The target is hydroxymethylglutaryl-CoA reductase from Gemmatimonadota, possibly a single domain of it.

Target sequence: MRILTAALCDRVTTAPDGKLDLRGVFHDLYAHGFPARQDAMTLVLVLEWDRDDHGRHNFRVDVRDPEGRPTLTLEGQSEVTPAPADRPPARTQLVMPIEDVVFPMPGRYALDVTVKGRTLAGPSLHLVEIEDGNGDSR

Starting design, a 70-residue minibinder: DDFPEPDDSGIILRLIRYADGKRVTTTYLPRPAKDAAGNPYYEAYAEKEDSDGNKTYEKSGARFYINAAQ

A model of the two together, with the target as the first chain:
Amino acid sequence: MRILTAALCDRVTTAPDGKLDLRGVFHDLYAHGFPARQDAMTLVLVLEWDRDDHGRHNFRVDVRDPEGRPTLTLEGQSEVTPAPADRPPARTQLVMPIEDVVFPMPGRYALDVTVKGRTLAGPSLHLVEIEDGNGDSR
Amino acid sequence: DDFPEPDDSGIILRLIRYADGKRVTTTYLPRPAKDAAGNPYYEAYAEKEDSDGNKTYEKSGARFYINAAQ
Repeated sequence: MRILTAALCDRVTTAPDGKLDLRGVFHDLYAHGFPARQDAMTLVLVLEWDRDDHGRHNFRVDVRDPEGRPTLTLEGQSEVTPAPADRPPARTQLVMPIEDVVFPMPGRYALDVTVKGRTLAGPSLHLVEIEDGNGDSR
Repeated sequence: DDFPEPDDSGIILRLIRYADGKRVTTTYLPRPAKDAAGNPYYEAYAEKEDSDGNKTYEKSGARFYINAAQ
């Protein structure tokens, strides 16, 4: 099993052909103080299963703060039906809007995906503290 | 009451957020749907509680596809 896509973005829409349009993909968020609240963000996760994978699998996504403590955890199940040899491997695609996320401190937040007892690294998200207006050019 | 109880045959999503020293859990119930191209997927409805303590279910925008053999 592997991660094909793991992204944080502002918004996701589905095109008429079934493809996803990701708007506002980000890797950094900026806040004047901590704890910082993010009103909304969207997680996109696409997992590709091994061809011999089958049946029900639990998956877990953890976002951990710079001290390794959980900020947010998504738990789920996916039913995997093996794909025929002449077709692409089975995939699970998740679009998850998340509201009211609290980030306790500035620094690097790690997103990890755990499936079948193995943990795969996803993207990092950096929370950057903004100083009071002194450096502000606006 | 159109929302089934989650079970081992269903796709269950649970989001746990840690805020203000508290753990806030949201359970999502999947409902089958089709996209504009006719592909099956699941909409995940957020379980909420109304002012009387009753369970309600709201569209959340959460959704997922399971690549089953077509």

Structures and binding effects alike are evaluated in silico, not measured.

The binder's first strand pairs through backbone hydrogen bonds with target T71 to Q77, and its fifth with target Q93 and V95. Between them, binder L13, L15, Y28, A62 and F64 rest on a hydrophobic patch around target L74, L94 and M96. The starting sequence is the first working design, and all substitutions are in the binder.

## Trial 1

L15 contacts target L72, L74, M96 and I98, while A62 touches M96. What does L15V+A62M do?

Result: Predicted binding is weaker. V15 retains only target M96, and although M62 adds target L94, binder Y28 and R63 lose contacts. The shorter valine may leave a gap that methionine does not fill.

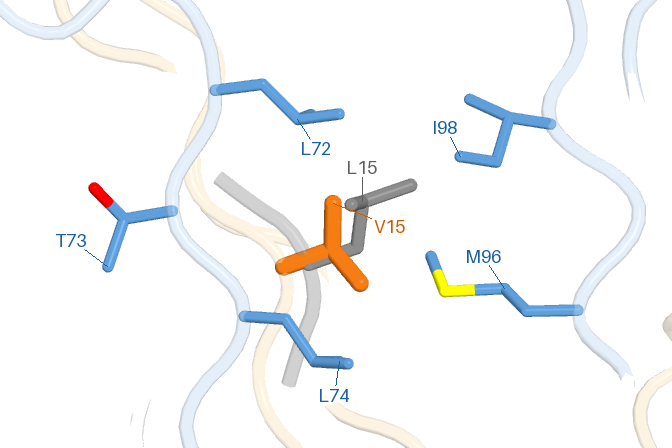
L15V near target L72, L74, M96 and I98, with the old side chain gray, the new one orange and target residues blue. The close-ups each come from a single predicted structure, whose polar contacts are dashed; some don't hold up in repeat predictions, and the text doesn't count them.

## Trial 2

L15, Y28 and A62 share target M96, and F64 lies against target L94. How does L15T+Y28D+A62V+F64L fare?

Result: It underperforms badly in silico, with no reliable placement on the target. Threonine and charged aspartate probably suit this oily surface poorly.

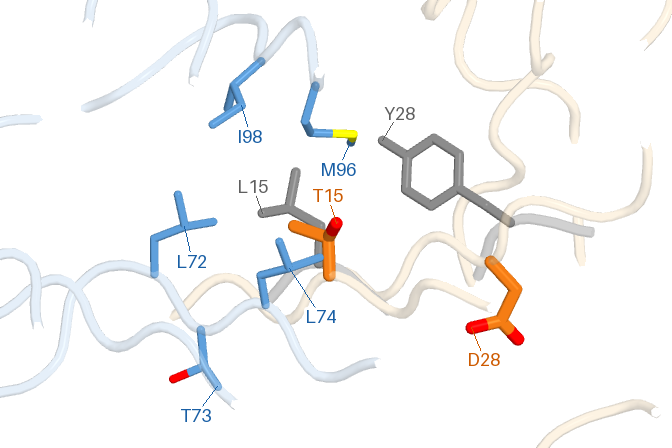
L15T and Y28D near target L72, L74, M96 and I98.

## Trial 3

I11 grazes target Q77, L15 and Y28 cover the hydrophobic patch, and A69 has no stable partner. What follows from I11A+L15I+Y28H+A69L?

Result: The design is predicted to bind much more weakly, and its position is uncertain. Isoleucine's different branching and histidine's polarity could both disturb packing around target M96.

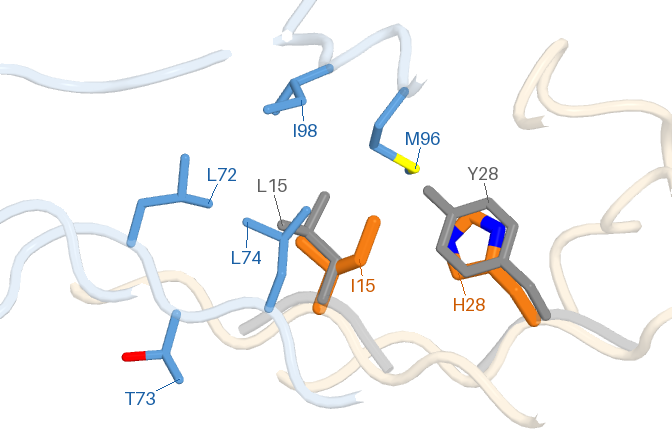
L15I and Y28H near target L72, L74, M96 and I98.

## Trial 4

Loop residues E5 and A69 make no lasting target contact. What is the effect of E5K+A69P?

Result: The pair is expected to enhance affinity and enters the working design. P69 meets target G18, while K5 stays free. Binder A68 reaches target Q93, and Q70 bonds to target R91 as N67 loses its backbone bond there. Proline may steady the tail, though lysine's charge could also contribute.

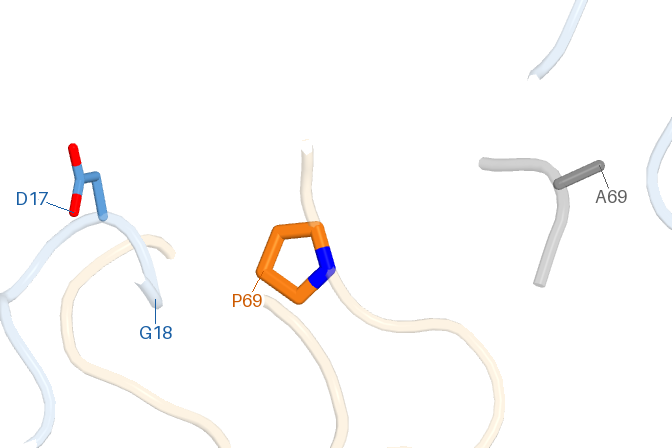
A69P near target D17 and G18, with the old binder laid onto the new pose.

## Trial 5

L15 occupies the patch, R63 bonds to target V12, T14 and V95, I66 brushes target E79, and P69 touches target G18. How does L15S+R63V+I66E+P69N compare?

Result: Predicted binding is about the same, so the working design stays. S15 and N69 give up packing, but V63 keeps its backbone bond and packing with target V95. E66 bonds to target E79's backbone, and binder F64 gains target S78 and T92, perhaps offsetting the losses.

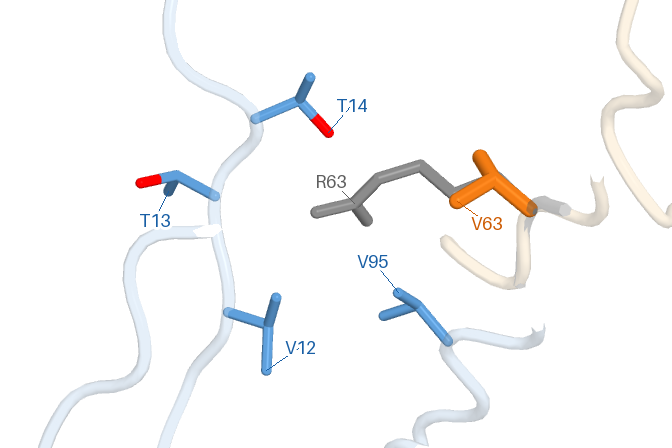
R63V near target V12, T13, T14 and V95.

## Trial 6

R17 touches target L72 and E99, Y18 lies on target P70 and T71, F64 meets target L94, and N67 skims target R91. What does R17N+Y18R+F64W+N67Q do?

Result: Predicted binding is far weaker. R18 bonds to target T73 but leaves P70, W64 adds no partner, and binder R63 and A68 lose contacts. Removing a ring that stacks well against proline may be part of the cost.

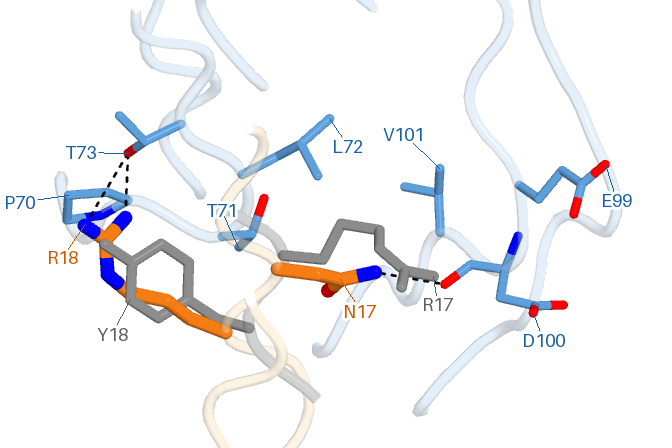
Y18R and R17N near target P70, T71, L72, T73, E99 and D100.

## Trial 7

D7 has no regular partner, and I11 only brushes target Q77. How does D7S+I11V fare?

Result: It performs about equally in silico and is not kept. V11 settles on target S78, S7 grazes target R56, and binder G10 pairs with target E79's backbone. These additions do not explain the unchanged outcome.

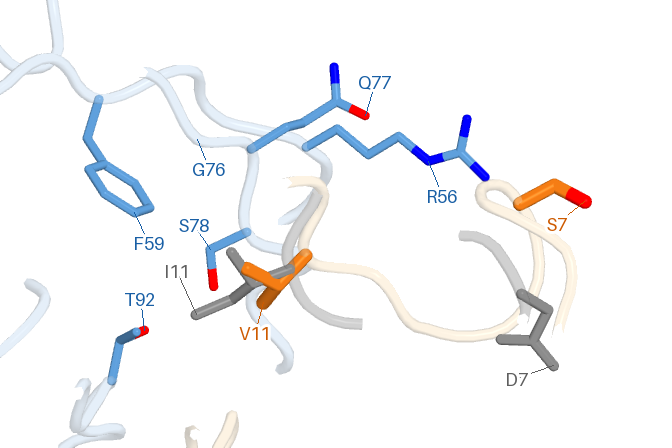
I11V and D7S near target R56, F59, Q77 and S78.

## Trial 8

I12 pairs with target Q77, R17 and Y18 engage target P70 to L72 and E99, and R63 bonds to target V12, T14 and V95. What follows from I12S+R17Y+Y18M+R63H?

Result: The set is expected to reduce affinity sharply. Strand pairing survives, but Y17 loses target E99, M18 loses the tyrosine's packing, and H63 holds only target V95. Binder I16 and A19 lose packing too, suggesting that backbone pairing needs side-chain support.

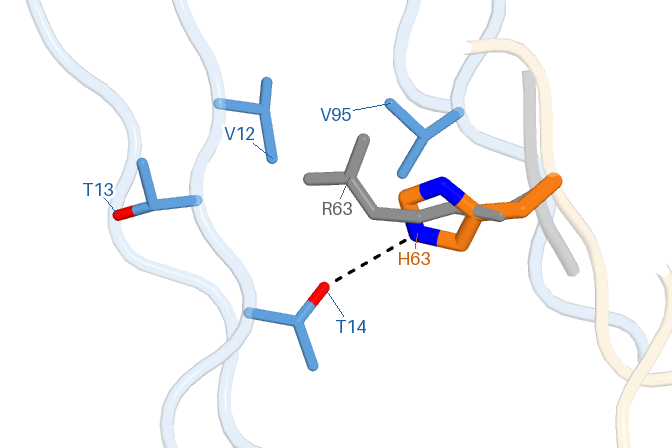
R63H near target V12, T13, T14 and V95.

## Trial 9

R14 forms a salt bridge with target E75, L15 occupies the patch, R17 bonds to target E99's backbone, and D35 grazes target P16. What does R14I+L15T+R17D+D35P do?

Result: The design is predicted to bind far more weakly, with no dependable pose. Isoleucine cannot form the salt bridge, and aspartate may be repelled by target E99 and D100.

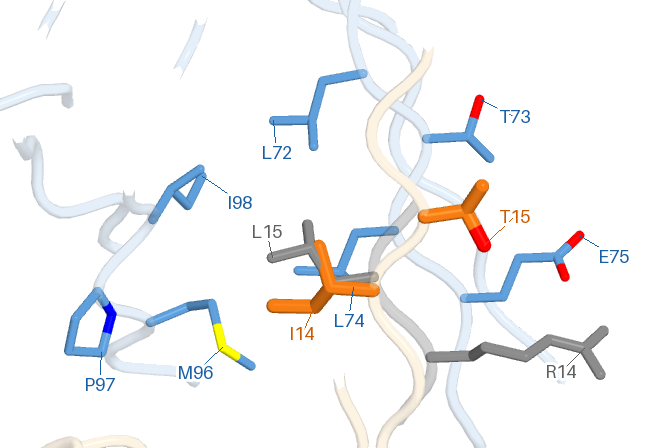
R14I and L15T near target L72, L74, E75 and M96.

## Trial 10

R14, L15 and I16 run along target L72 to E75, and A37 bonds to target P16's backbone. How does R14G+L15V+I16F+A37S compare?

Result: It underperforms by a wide margin in silico, and no clear arrangement emerges. Glycine removes the salt bridge and may loosen the strand just where both following side chains change shape.

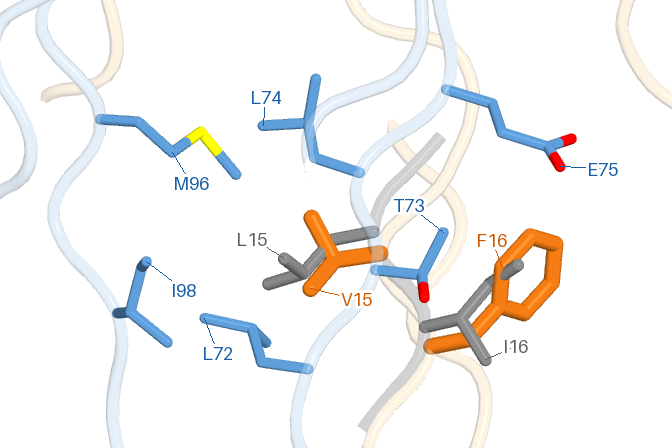
L15V and I16F near target L72, T73, L74 and E75.

## Trial 11

L15 and A62 both contact target M96, and L15 also reaches L72, L74 and I98. What is the effect of L15A+A62F?

Result: Predicted binding is essentially unchanged, and the pair is not adopted. A15 makes little contact, while F62 covers target L74 and M96. Binder F64 trades target L94 for F59 and S78, and I16 leaves target T73. The new ring plausibly fills space that leucine vacates.

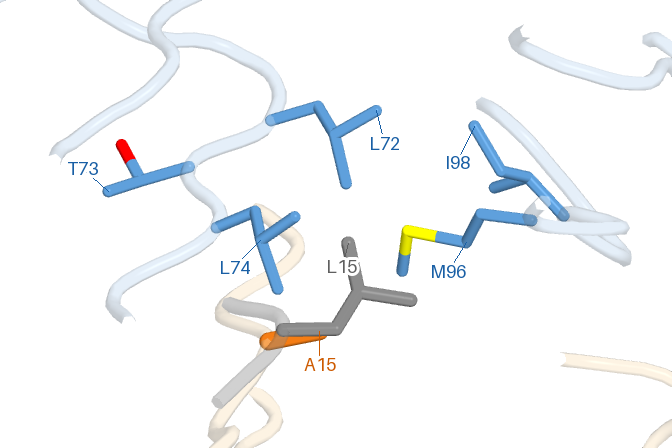
L15A near target L72, L74, M96 and I98.

## Trial 12

I16 pairs with and rests against target T73, while N67 skims target R91. What does I16T+N67S do?

Result: The pair is expected to reduce affinity greatly. T16 keeps the backbone bond but not the packing. S67 bonds to target R91's backbone, while binder A68 loses R91 and Q93. Either a less hydrophobic strand or a shifted tail could be responsible.

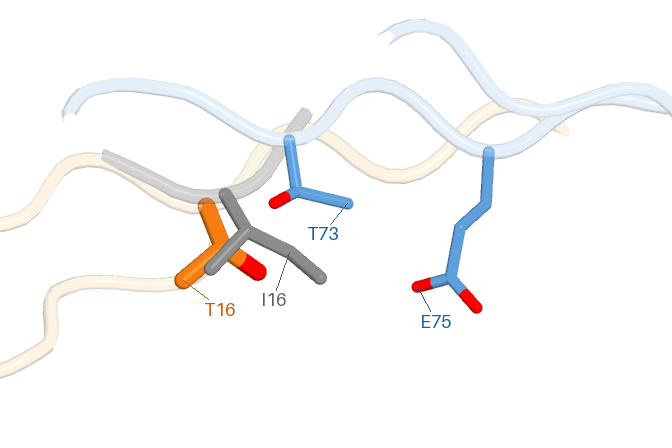
I16T near target T73 and E75.

## Trial 13

I11 lightly touches target Q77, and R63 pairs with target V95 while bonding to V12 and T14. How does I11V+R63P fare?

Result: Predicted binding is much weaker. P63 hardly reaches target V95, and binder A62 slips from target M96 to P97. Since I11V was tolerated in trial 7, proline is the likely cause: it lacks the backbone NH used in strand pairing.

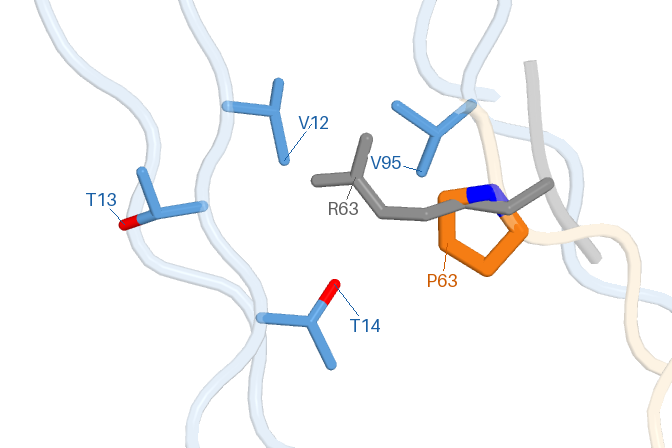
R63P near target V12, T13, T14 and V95.

## Trial 14

P4 has no consistent partner, I11 and I12 sit by target Q77, and R17 contacts target L72 and E99. What follows from P4L+I11V+I12S+R17K?

Result: The design is predicted to bind more tightly and becomes the working design. The substituted residues add no contacts: S12 still pairs with target Q77, and K17 retains only target E99. However, binder D7 gains a salt bridge and a backbone bond with target R56, and G10 pairs with target E79. The preceding loop seems better seated, though no single substitution can be credited.

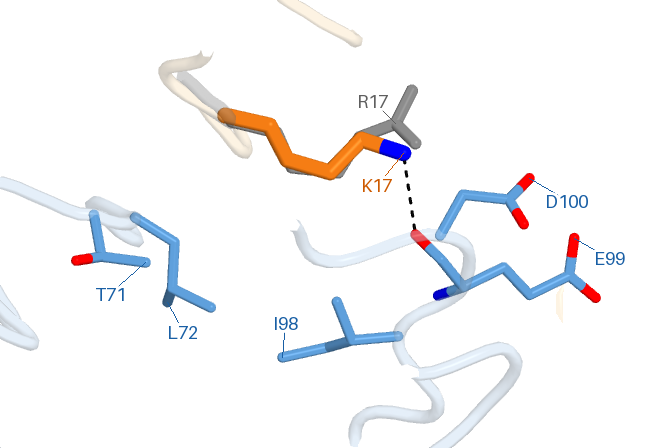
R17K near target L72, I98, E99 and D100.

## Trial 15

S12 pairs with target Q77, A36 grazes target P16, G61 skims target V95 and P97, and N67 bonds to target R91's backbone. How does S12I+A36K+G61S+N67D compare?

Result: It underperforms in silico. I12 adds packing on target Q77, but D67 loses its hydrogen bond and binder R14 loses packing on target E75. Those losses may outweigh the gain.

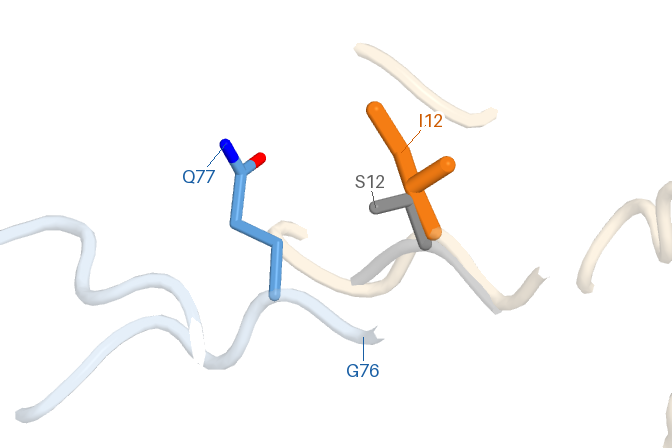
S12I near target G76 and Q77.

## Trial 16

D7 binds target R56, I16 and Y18 cover target P70 to T73, and Y65 lies on target Q93. What does D7G+I16V+Y18W+Y65L do?

Result: The design is predicted to bind far more weakly. G7 loses the salt bridge, V16 the packing on target T73, and W18 the hydrogen bond to T73. L65 holds its contacts, but binder F64 leaves target S78 and T92. These losses probably add up.

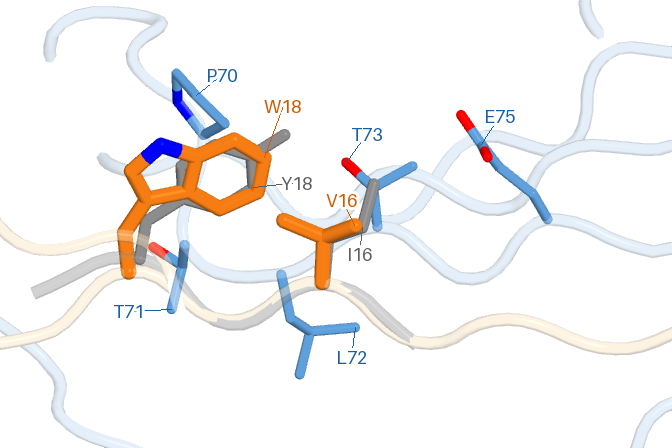
Y18W and I16V near target P70, T71, L72 and T73.

## Trial 17

S12 and Y65 pair with target Q77 and Q93 respectively, and Y65 also rests against Q93. What is the effect of S12L+Y65H?

Result: Predicted binding is weaker. Both backbone bonds remain, but H65 loses its packing, binder D7 its salt bridge, and binder F64 its contacts with target F59 and S78. Histidine may cover too little surface, or leucine may unsettle the nearby loop.

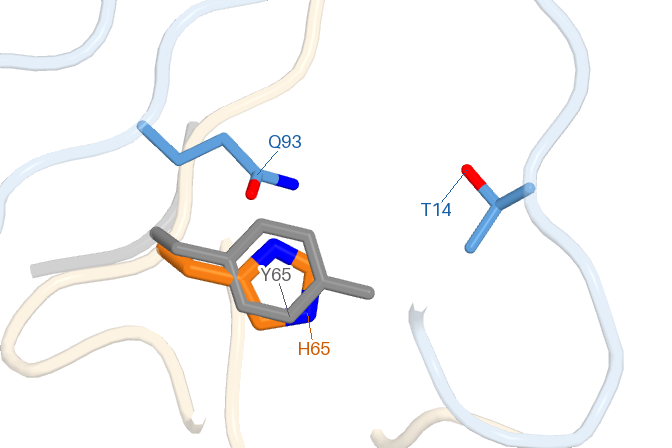
Y65H near target T14 and Q93.

## What the target wants

The best design comes from trial 14 and carries P4L+E5K+I11V+I12S+R17K+A69P. Its modelled interface is confident, and its predicted binding is far stronger than the starting design's.

Final sequence: DDFLKPDDSGVSLRLIKYADGKRVTTTYLPRPAKDAAGNPYYEAYAEKEDSDGNKTYEKSGARFYINAPQ

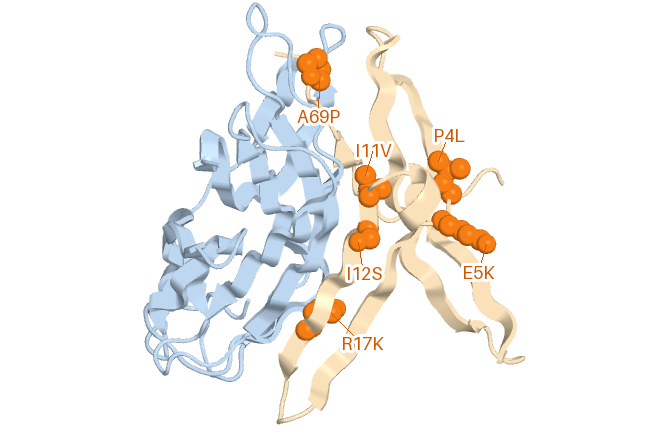
The final complex, with the target pale blue, the binder pale orange and side chains that differ from the start as orange spheres.

The predictions favor two binder strands paired with target T71 to E79 and R91 to V95, with hydrophobic side chains between them. Binder L13, L15, Y28, A62 and F64 supply these. Position 15 tolerates serine or alanine alongside other changes, whereas every design with valine, threonine or isoleucine there underperforms in silico.

Around that core, the predictions favor binder arginine at 14 facing target E75, aspartate at 7 facing target R56, isoleucine at 16 against target T73, and tyrosines at 18 and 65 over target P70 and Q93. Serine at 12, lysine at 17 and proline at 69 suit the edges. They argue against proline at 63, polar replacements for Y28, and trading away the salt bridges. Because substitutions always come in groups, each single-position preference remains an inference.